# Designing a three-helix minibinder against a lipoyl domain

The target is a bacterial lipoyl-binding domain-containing protein. Lipoyl domains are small, strand-rich folds that typically carry a lipoyl group on a lysine. The site here poses a mixed chemical problem: a greasy patch of valine, leucine and proline sits beside several glutamates, with a lysine among them. A binder has to bury nonpolar surface while also satisfying the acids around it. Every structure and every ranking below is computed; nothing has been measured at the bench.

Target sequence: MAMESVPVVVPQMGVVEEFVLLEWLVNDGSTVSEGQPLASIETEKTELEVESPANGQLQVLRHPSPESIQIGEPLANIISGSQ

Starting binder sequence: DEGLSPEEREQKRRHRKEVTMLYFVLLEQAEKLLARYPGDDSDAFDRLEQDLQQELRQFRKDGLAAKNPRELAAAVEKFRINAEKVHARYLAAQ

Structure prediction before any mutation:
Amino acid sequence: MAMESVPVVVPQMGVVEEFVLLEWLVNDGSTVSEGQPLASIETEKTELEVESPANGQLQVLRHPSPESIQIGEPLANIISGSQ
Amino acid sequence: DEGLSPEEREQKRRHRKEVTMLYFVLLEQAEKLLARYPGDDSDAFDRLEQDLQQELRQFRKDGLAAKNPRELAAAVEKFRINAEKVHARYLAAQ
Repeated sequence: MAMESVPVVVPQMGVVEEFVLLEWLVNDGSTVSEGQPLASIETEKTELEVESPANGQLQVLRHPSPESIQIGEPLANIISGSQ
Repeated sequence: DEGLSPEEREQKRRHRKEVTMLYFVLLEQAEKLLARYPGDDSDAFDRLEQDLQQELRQFRKDGLAAKNPRELAAAVEKFRINAEKVHARYLAAQ
């Protein structure tokens, strides 16, 4: 039985191409809802929140660090195991 | 951002990057402090972790609002002082 996975990504935002992950707002493994704020990120212009794309369990892939991350790179997965 | 000269936008960008760099220096210090107590799941440890996280958020707010190097240094020092206080509170609860 395969688990379903939806990647958490920062979507394209105009000319912004990279960002820094500042903080996870929920713990790894938490049950989360679609639209729930998951992480704070920093772009060169502002700080934004990344929201969950789905209901499920958060599986963190990246931790906060000063390293730049490209738009579109997965930060986490949302795992639903009902299948 | 509208109404700012190219030079003013660049200065604002450099300031934001500096605050972000300092945030990660302080985050690393907080993580090293927490790592001294592996396996601790007590209420006191949870409080230490939560209080350090709040001080990091406060540093980011203070740092971004800082208008000069003296105010930025004061934000870093405020974090360090408060981190020492919350750590001492944890130790007293042992």

On the target, V20, L21, L22, E23, E42 and E47 lie in strands, while E44, K45, T46, P64, S65 and P66 lie in loops. The 94-residue binder meets them with its first two helices. In the starting model, R13, R16, Y23 and F24 reach over from helix 1, and Q53, R57 and R60 from helix 2. Each variant below is compared with the parent sequence, meaning the best design so far.

## 1. R60M

This swap is on helix 2. In the parent sequence, R60 lies against the target's L22 and forms a salt bridge with E47. Methionine keeps a long, flexible side chain but carries no charge.

The variant scores far below the parent, which is retained. The model no longer settles on a reliable placement, so M60 has no contacts to read. The likely loss is the positive charge facing E47.

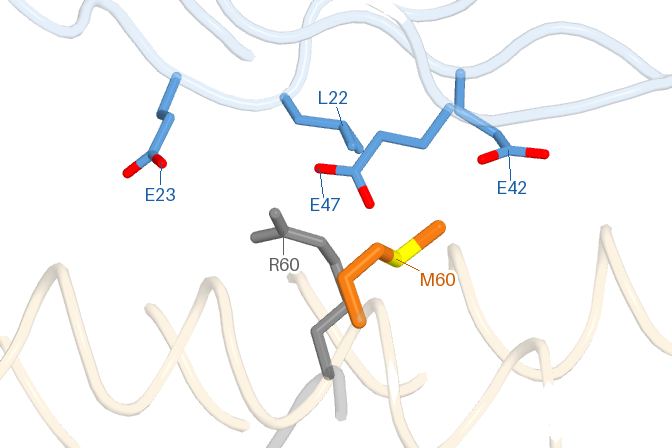
Close-up of R60M, with the old side chain in gray, the new one in orange and target residues L22, E23, E42 and E47 in blue. Only one of the repeated predictions is pictured each time, with dashes for its possible hydrogen bonds; the text goes by what most predictions agree on, which may be fewer bonds.

## 2. Y23V

Y23, on helix 1, rests on the target's L22 and its side chain hydrogen-bonds to that residue's backbone. Valine is nonpolar too, but smaller, with neither ring nor hydroxyl.

The swap is predicted to be strongly damaging, and the parent sequence stands. No dependable pose emerges for V23. Valine can't make the hydrogen bond and offers less surface to L22, which probably accounts for the drop.

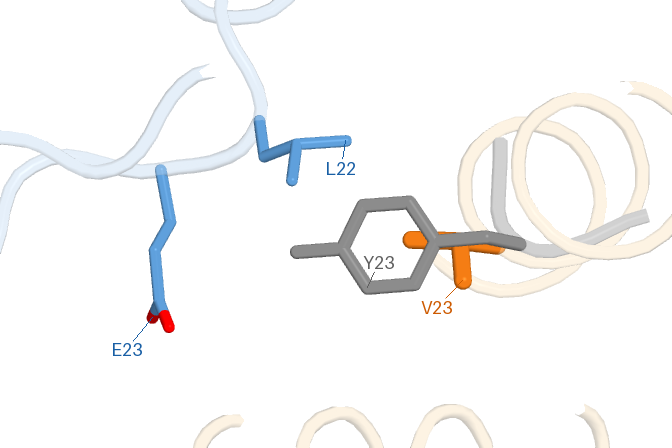
Close-up of Y23V beside target residues L22 and E23.

## 3. F24Q

F24 is the binder's broadest nonpolar contact, touching V20, L22, P64, S65 and P66 of the target from helix 1. Glutamine replaces its aromatic ring with a polar amide.

By the model, this variant is much less likely to bind, and it is set aside. Q24 has no trustworthy position at the interface. A polar group is probably a poor substitute for a ring in such nonpolar surroundings.

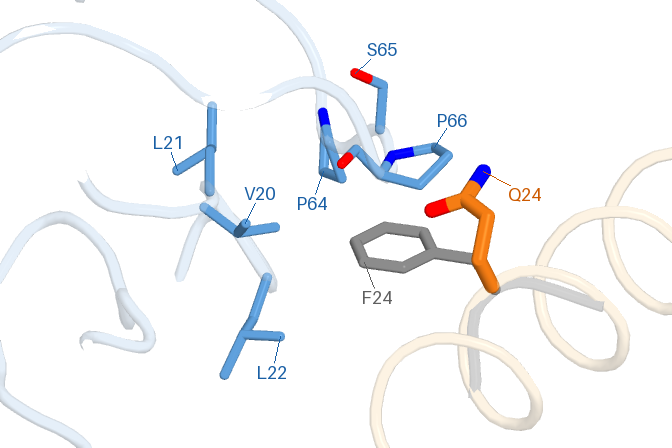
Close-up of F24Q, the variant laid onto the earlier design's pose, with target residues V20, L21, L22, P64, S65 and P66.

## 4. Q11E and D51N

Two swaps arrive together: Q11E on helix 1 and D51N on helix 2. Neither original residue has a steady contact with the target. One swap adds a negative charge and the other removes one.

The pair comes out ahead in the prediction and becomes the new parent sequence. Neither new side chain gains a steady target contact, and R16 even loses some packing against E42 while keeping its salt bridge there. The contacts don't explain the gain, nor can it be assigned to either swap alone.

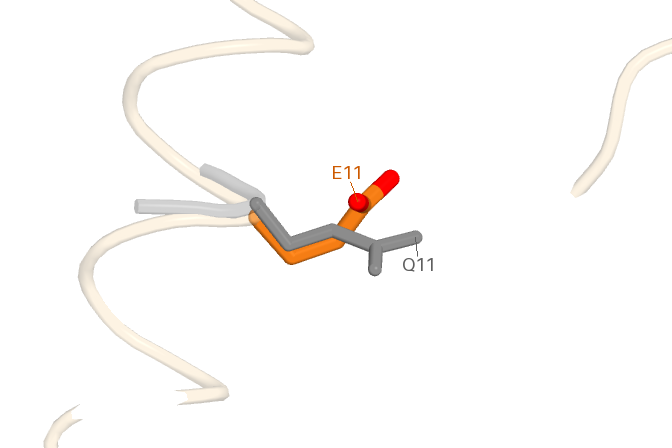
Close-up of Q11E, where no target residue is close enough to be drawn.

## 5. Q53Y

On helix 2, Q53 hydrogen-bonds to the target's E23 and lies against it. Tyrosine is much larger and aromatic, though it still carries a hydroxyl.

The variant ranks far worse, so the parent sequence is unchanged. Y53 keeps only a marginal touch on E23, and the hydrogen bond is gone. The bulky ring is probably a poor fit where a slimmer amide sat.

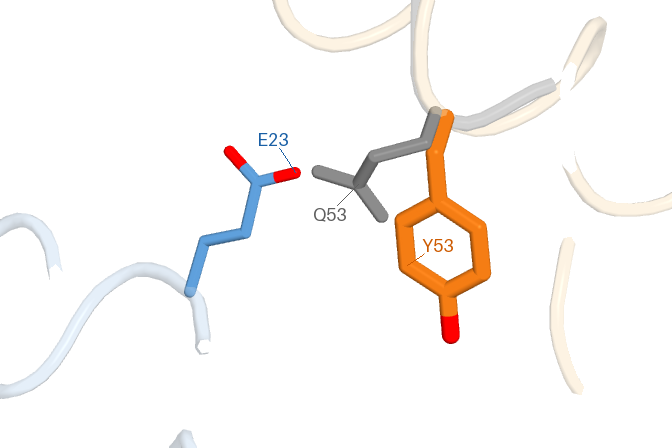
Close-up of Q53Y beside target residue E23.

## 6. Y23E and E31D

Both swaps are on helix 1. Y23 still rests on L22 and bonds to its backbone; E31 has no steady target contact. The first swap trades an aromatic ring for an acid, while the second only shortens an acid.

Together they score far below the parent, which carries on. The model places neither new residue with confidence. An acid at 23 would lose the ring's contact with L22 and bring negative charge close to E23, a plausible cause, although the test doesn't separate the two swaps.

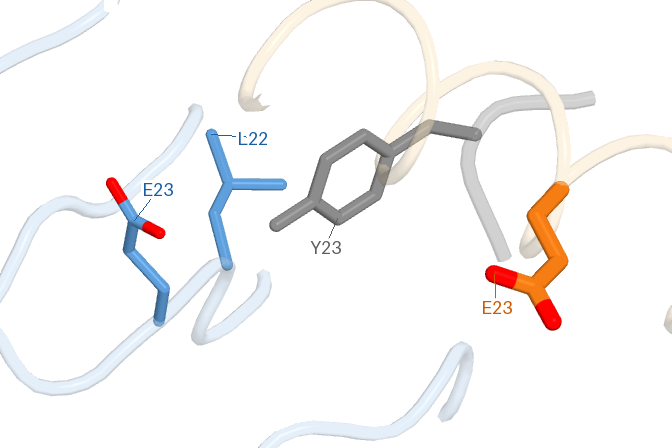
Close-up of Y23E beside target residues L22 and E23.

## 7. R16N and R60H

This variant changes an arginine on each of two helices. R16 forms a salt bridge with E42 and lies against K45 and T46; R60 touches L22 and pairs with E47. Asparagine is short and neutral, and histidine is shorter than arginine and often uncharged.

The double swap is predicted to be severely damaging and is dropped. Neither N16 nor H60 has a reliable pose. Weakened charge pairing with the target's glutamates is the likely problem, but the share owed to each position is unknown.

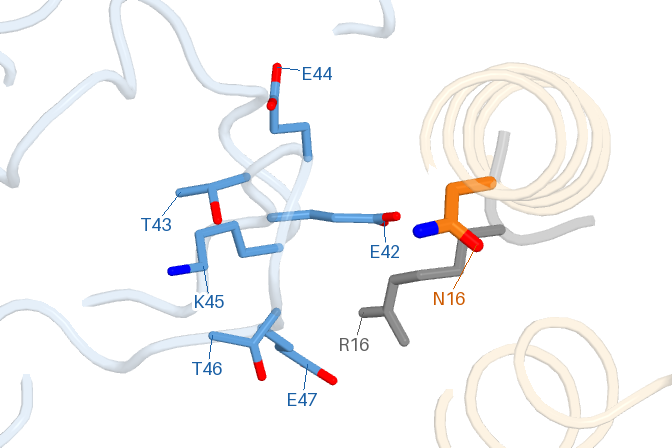
Close-up of R16N beside target residues E42, T43, E44, K45, T46 and E47.

## 8. F24N

Position 24 changes again, this time to asparagine, which is shorter than glutamine and equally polar. The phenylalanine it replaces still spans V20, L22, P64, S65 and P66.

The variant falls far behind in the prediction, leaving the parent sequence in place. N24 can't be placed with any certainty. As with glutamine, the loss of a large nonpolar ring is the simplest explanation.

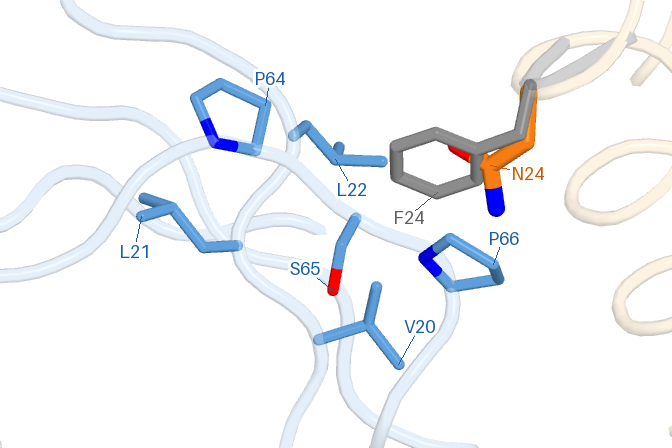
Close-up of F24N, the variant laid onto the earlier design's pose, with target residues V20, L21, L22, P64, S65 and P66.

## 9. R89A

This swap moves to helix 3, where R89 makes no steady contact with the target. Alanine removes both the long side chain and its positive charge.

It is predicted to be advantageous, and R89A joins the parent sequence. A89 doesn't touch the target steadily either, so the interface contacts offer no reason for the improvement.

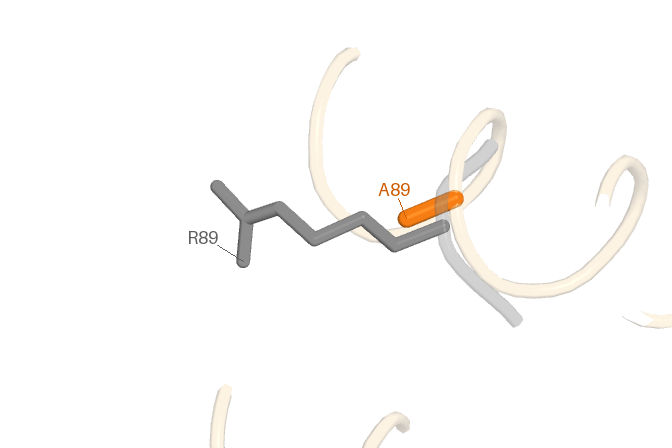
Close-up of R89A, where no target residue is close enough to be drawn.

## 10. R13Y

R13, on helix 1, lies against the target's E44. Tyrosine can also offer a sizeable surface, but without the positive charge.

The variant is much less likely to bind, by the model, and the parent sequence is kept. Y13 still rests on E44, and T20 nearby gains a hydrogen bond to E42. Since contact survives, the missing charge beside a glutamate is the more likely cause.

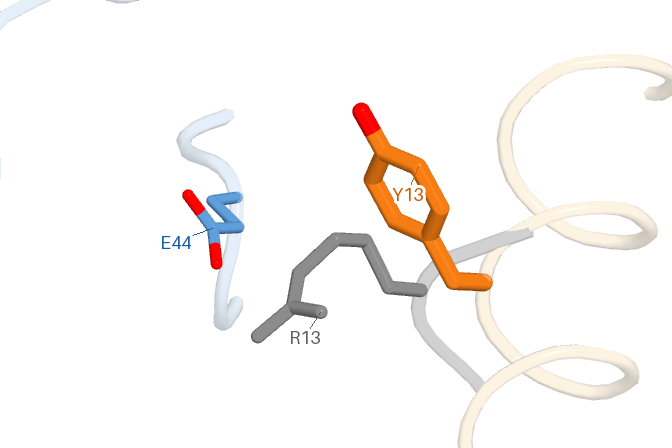
Close-up of R13Y beside target residue E44.

## 11. D1N and R16S

D1, in the loop before helix 1, grazes the target's K45. R16 holds its salt bridge with E42 and lies against E44, K45 and T46. Asparagine neutralizes the first residue; serine leaves the second short and uncharged.

The pair ranks far worse and is not adopted. Both new residues lack a dependable pose. Losing arginine's reach and charge among the glutamates could explain much of this, though D1N may contribute.

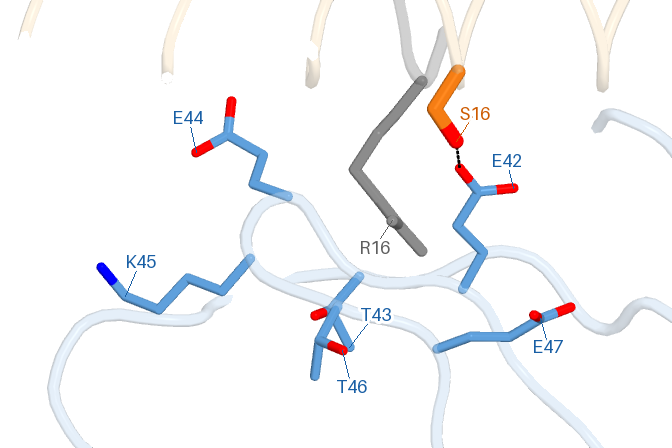
Close-up of R16S beside target residues E42, T43, E44, K45, T46 and E47.

## 12. L34K

L34 is on helix 1 but has no steady contact with the target. Lysine exchanges its nonpolar side chain for a long, positively charged one.

The swap scores above the parent and is carried forward. K34 makes no steady target contact, so any benefit must arise away from the direct interface, and the contacts don't show how.

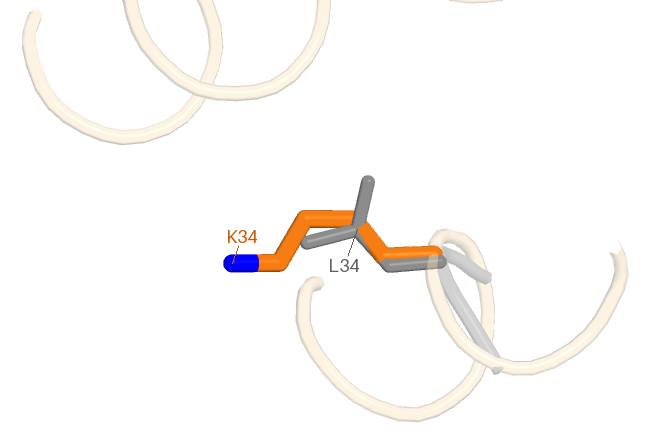
Close-up of L34K, where no target residue is close enough to be drawn.

## 13. T20S

T20, on helix 1, lies against the target's E42. Serine keeps the hydroxyl and loses only a methyl group.

Small as it is, the swap is predicted to be highly damaging, and the parent sequence remains. S20 just grazes E42, while R16 gains packing against the same glutamate. The missing methyl may weaken the fit, but these modest contact changes don't fully explain so large a drop.

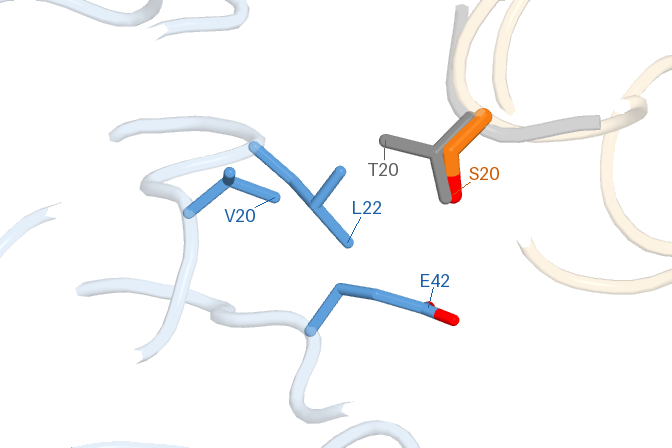
Close-up of T20S beside target residues V20, L22 and E42.

## 14. R16Y

Here R16 changes alone. The arginine pairs with E42 and also touches E44, K45 and T46; tyrosine is bulky but neutral.

The variant comes out far behind, so arginine stays. The model finds no convincing position for Y16. Size alone evidently doesn't replace arginine here, and its positive charge is probably what is missed.

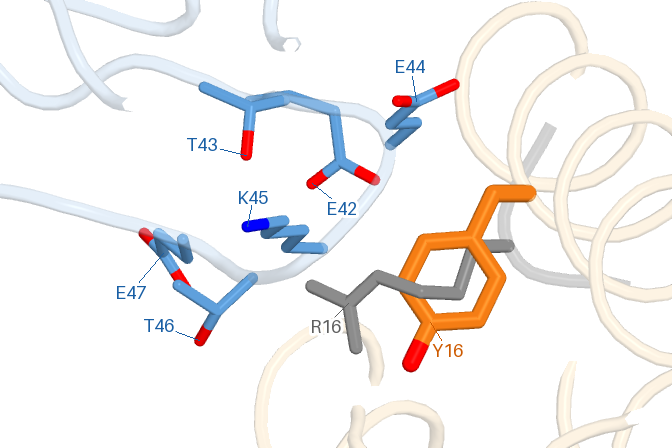
Close-up of R16Y beside target residues E42, T43, E44, K45, T46 and E47.

## 15. D1S

D1 returns by itself, with its slight contact to K45. Serine is smaller and uncharged.

The swap is predicted to be tolerated: it ranks about level with the parent, which is not replaced. S1 has no steady target contact. The aspartate's touch on K45 was probably too slight to matter much.

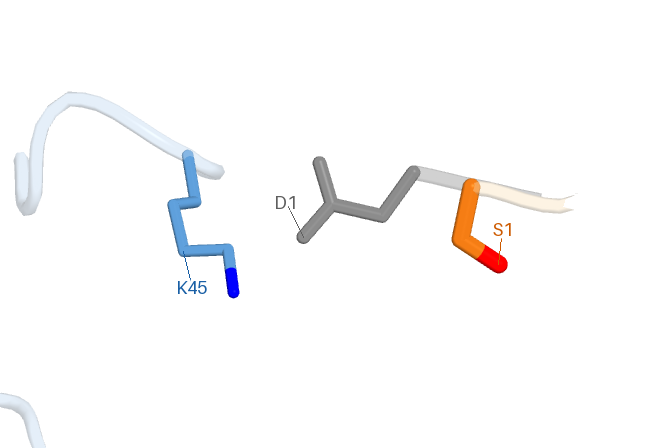
Close-up of D1S beside target residue K45.

## 16. K17D and Y23D

Both swaps put an aspartate on helix 1. K17 lies against the target's E44, and Y23 makes its familiar packing contact and backbone hydrogen bond at L22.

The combination scores far below the parent and is rejected. Neither aspartate is placed reliably. Adding negative charge near E44 and E23 is likely unfavorable, and the aromatic contact is lost as well, but the two effects can't be separated.

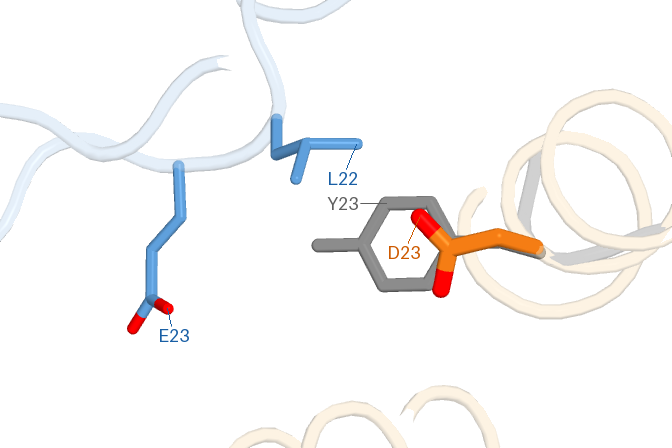
Close-up of Y23D, the variant laid onto the earlier design's pose, with target residues L22 and E23.

## 17. R60F

R60 now touches L22 and forms salt bridges with both E42 and E47. Phenylalanine is neutral, but it could suit the nonpolar side of the site.

The model ranks it far worse, and the parent sequence holds. The binder adopts a different pose, in which F60 lies against L22, P64, S65 and P66. These nonpolar contacts evidently don't make up for what is lost, probably including the charge pairing with two glutamates.

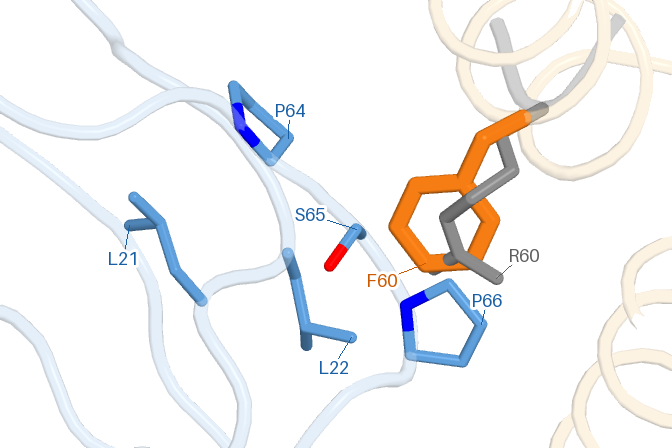
Close-up of R60F, the old binder laid onto the new pose, with target residues L21, L22, P64, S65 and P66.

## 18. Y23F

Phenylalanine keeps tyrosine's ring and removes only its hydroxyl, the group that lets Y23 hydrogen-bond to the backbone of L22.

The variant is predicted to be strongly damaging, and tyrosine is retained. F23 still rests on L22, but the hydrogen bond is absent. With the ring contact preserved, the lost hydroxyl is the likeliest reason.

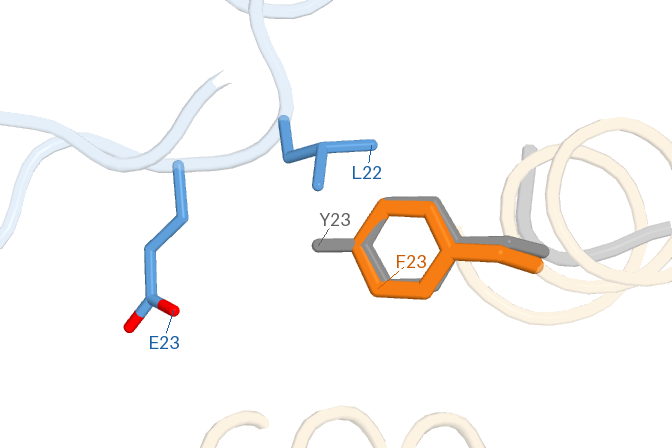
Close-up of Y23F beside target residues L22 and E23.

## The final design

The best design overall is the parent sequence that emerged from L34K. It carries Q11E, D51N, R89A and L34K, and it ranks far better than the starting binder in the prediction.

Final binder sequence: DEGLSPEEREEKRRHRKEVTMLYFVLLEQAEKLKARYPGDDSDAFDRLEQNLQQELRQFRKDGLAAKNPRELAAAVEKFRINAEKVHAAYLAAQ

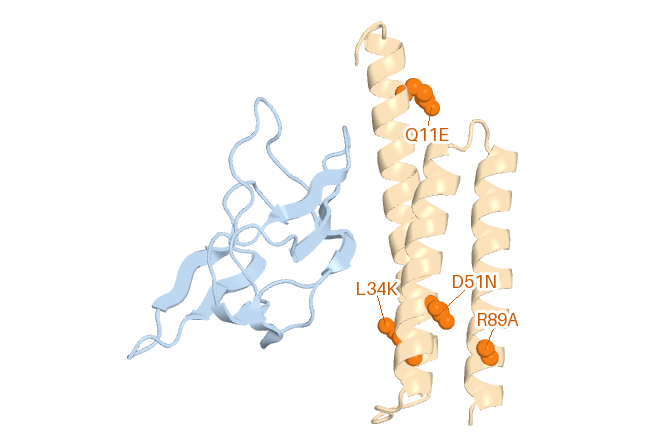
The whole final complex, with the target in pale blue, the binder in pale orange and the side chains that differ from the start as orange spheres.

## What this target wants from a binder

The predictions favor a binder that serves both halves of the site. For the nonpolar half, position 24 needs a large nonpolar ring against V20, L22 and the P64 to P66 loop; both polar amides tried there fail. Position 23 favors tyrosine specifically: valine and phenylalanine each fall far behind, and the acids fail in combination with other swaps.

For the acidic half, arginine is favored at 13, 16 and 60, near E42, E44 and E47. Tyrosine fails at 13 and 16, and methionine and phenylalanine fail at 60, so neither bulk nor greasiness replaces the charge. K17 also lies against E44, but its replacement was tried only alongside Y23D, so its own importance is uncertain. R57 forms a salt bridge with E23 and was never varied.

Smaller residues matter too. Glutamine at 53 is preferred over tyrosine beside E23, and threonine at 20 over serine beside E42. D1 appears replaceable by serine.

The swaps that helped all lie away from steady target contact, and the interface doesn't explain why. The cautious advice is to preserve the contact residues, avoid adding acids near the glutamates or polar amides in the greasy patch, and look for improvements elsewhere on the binder.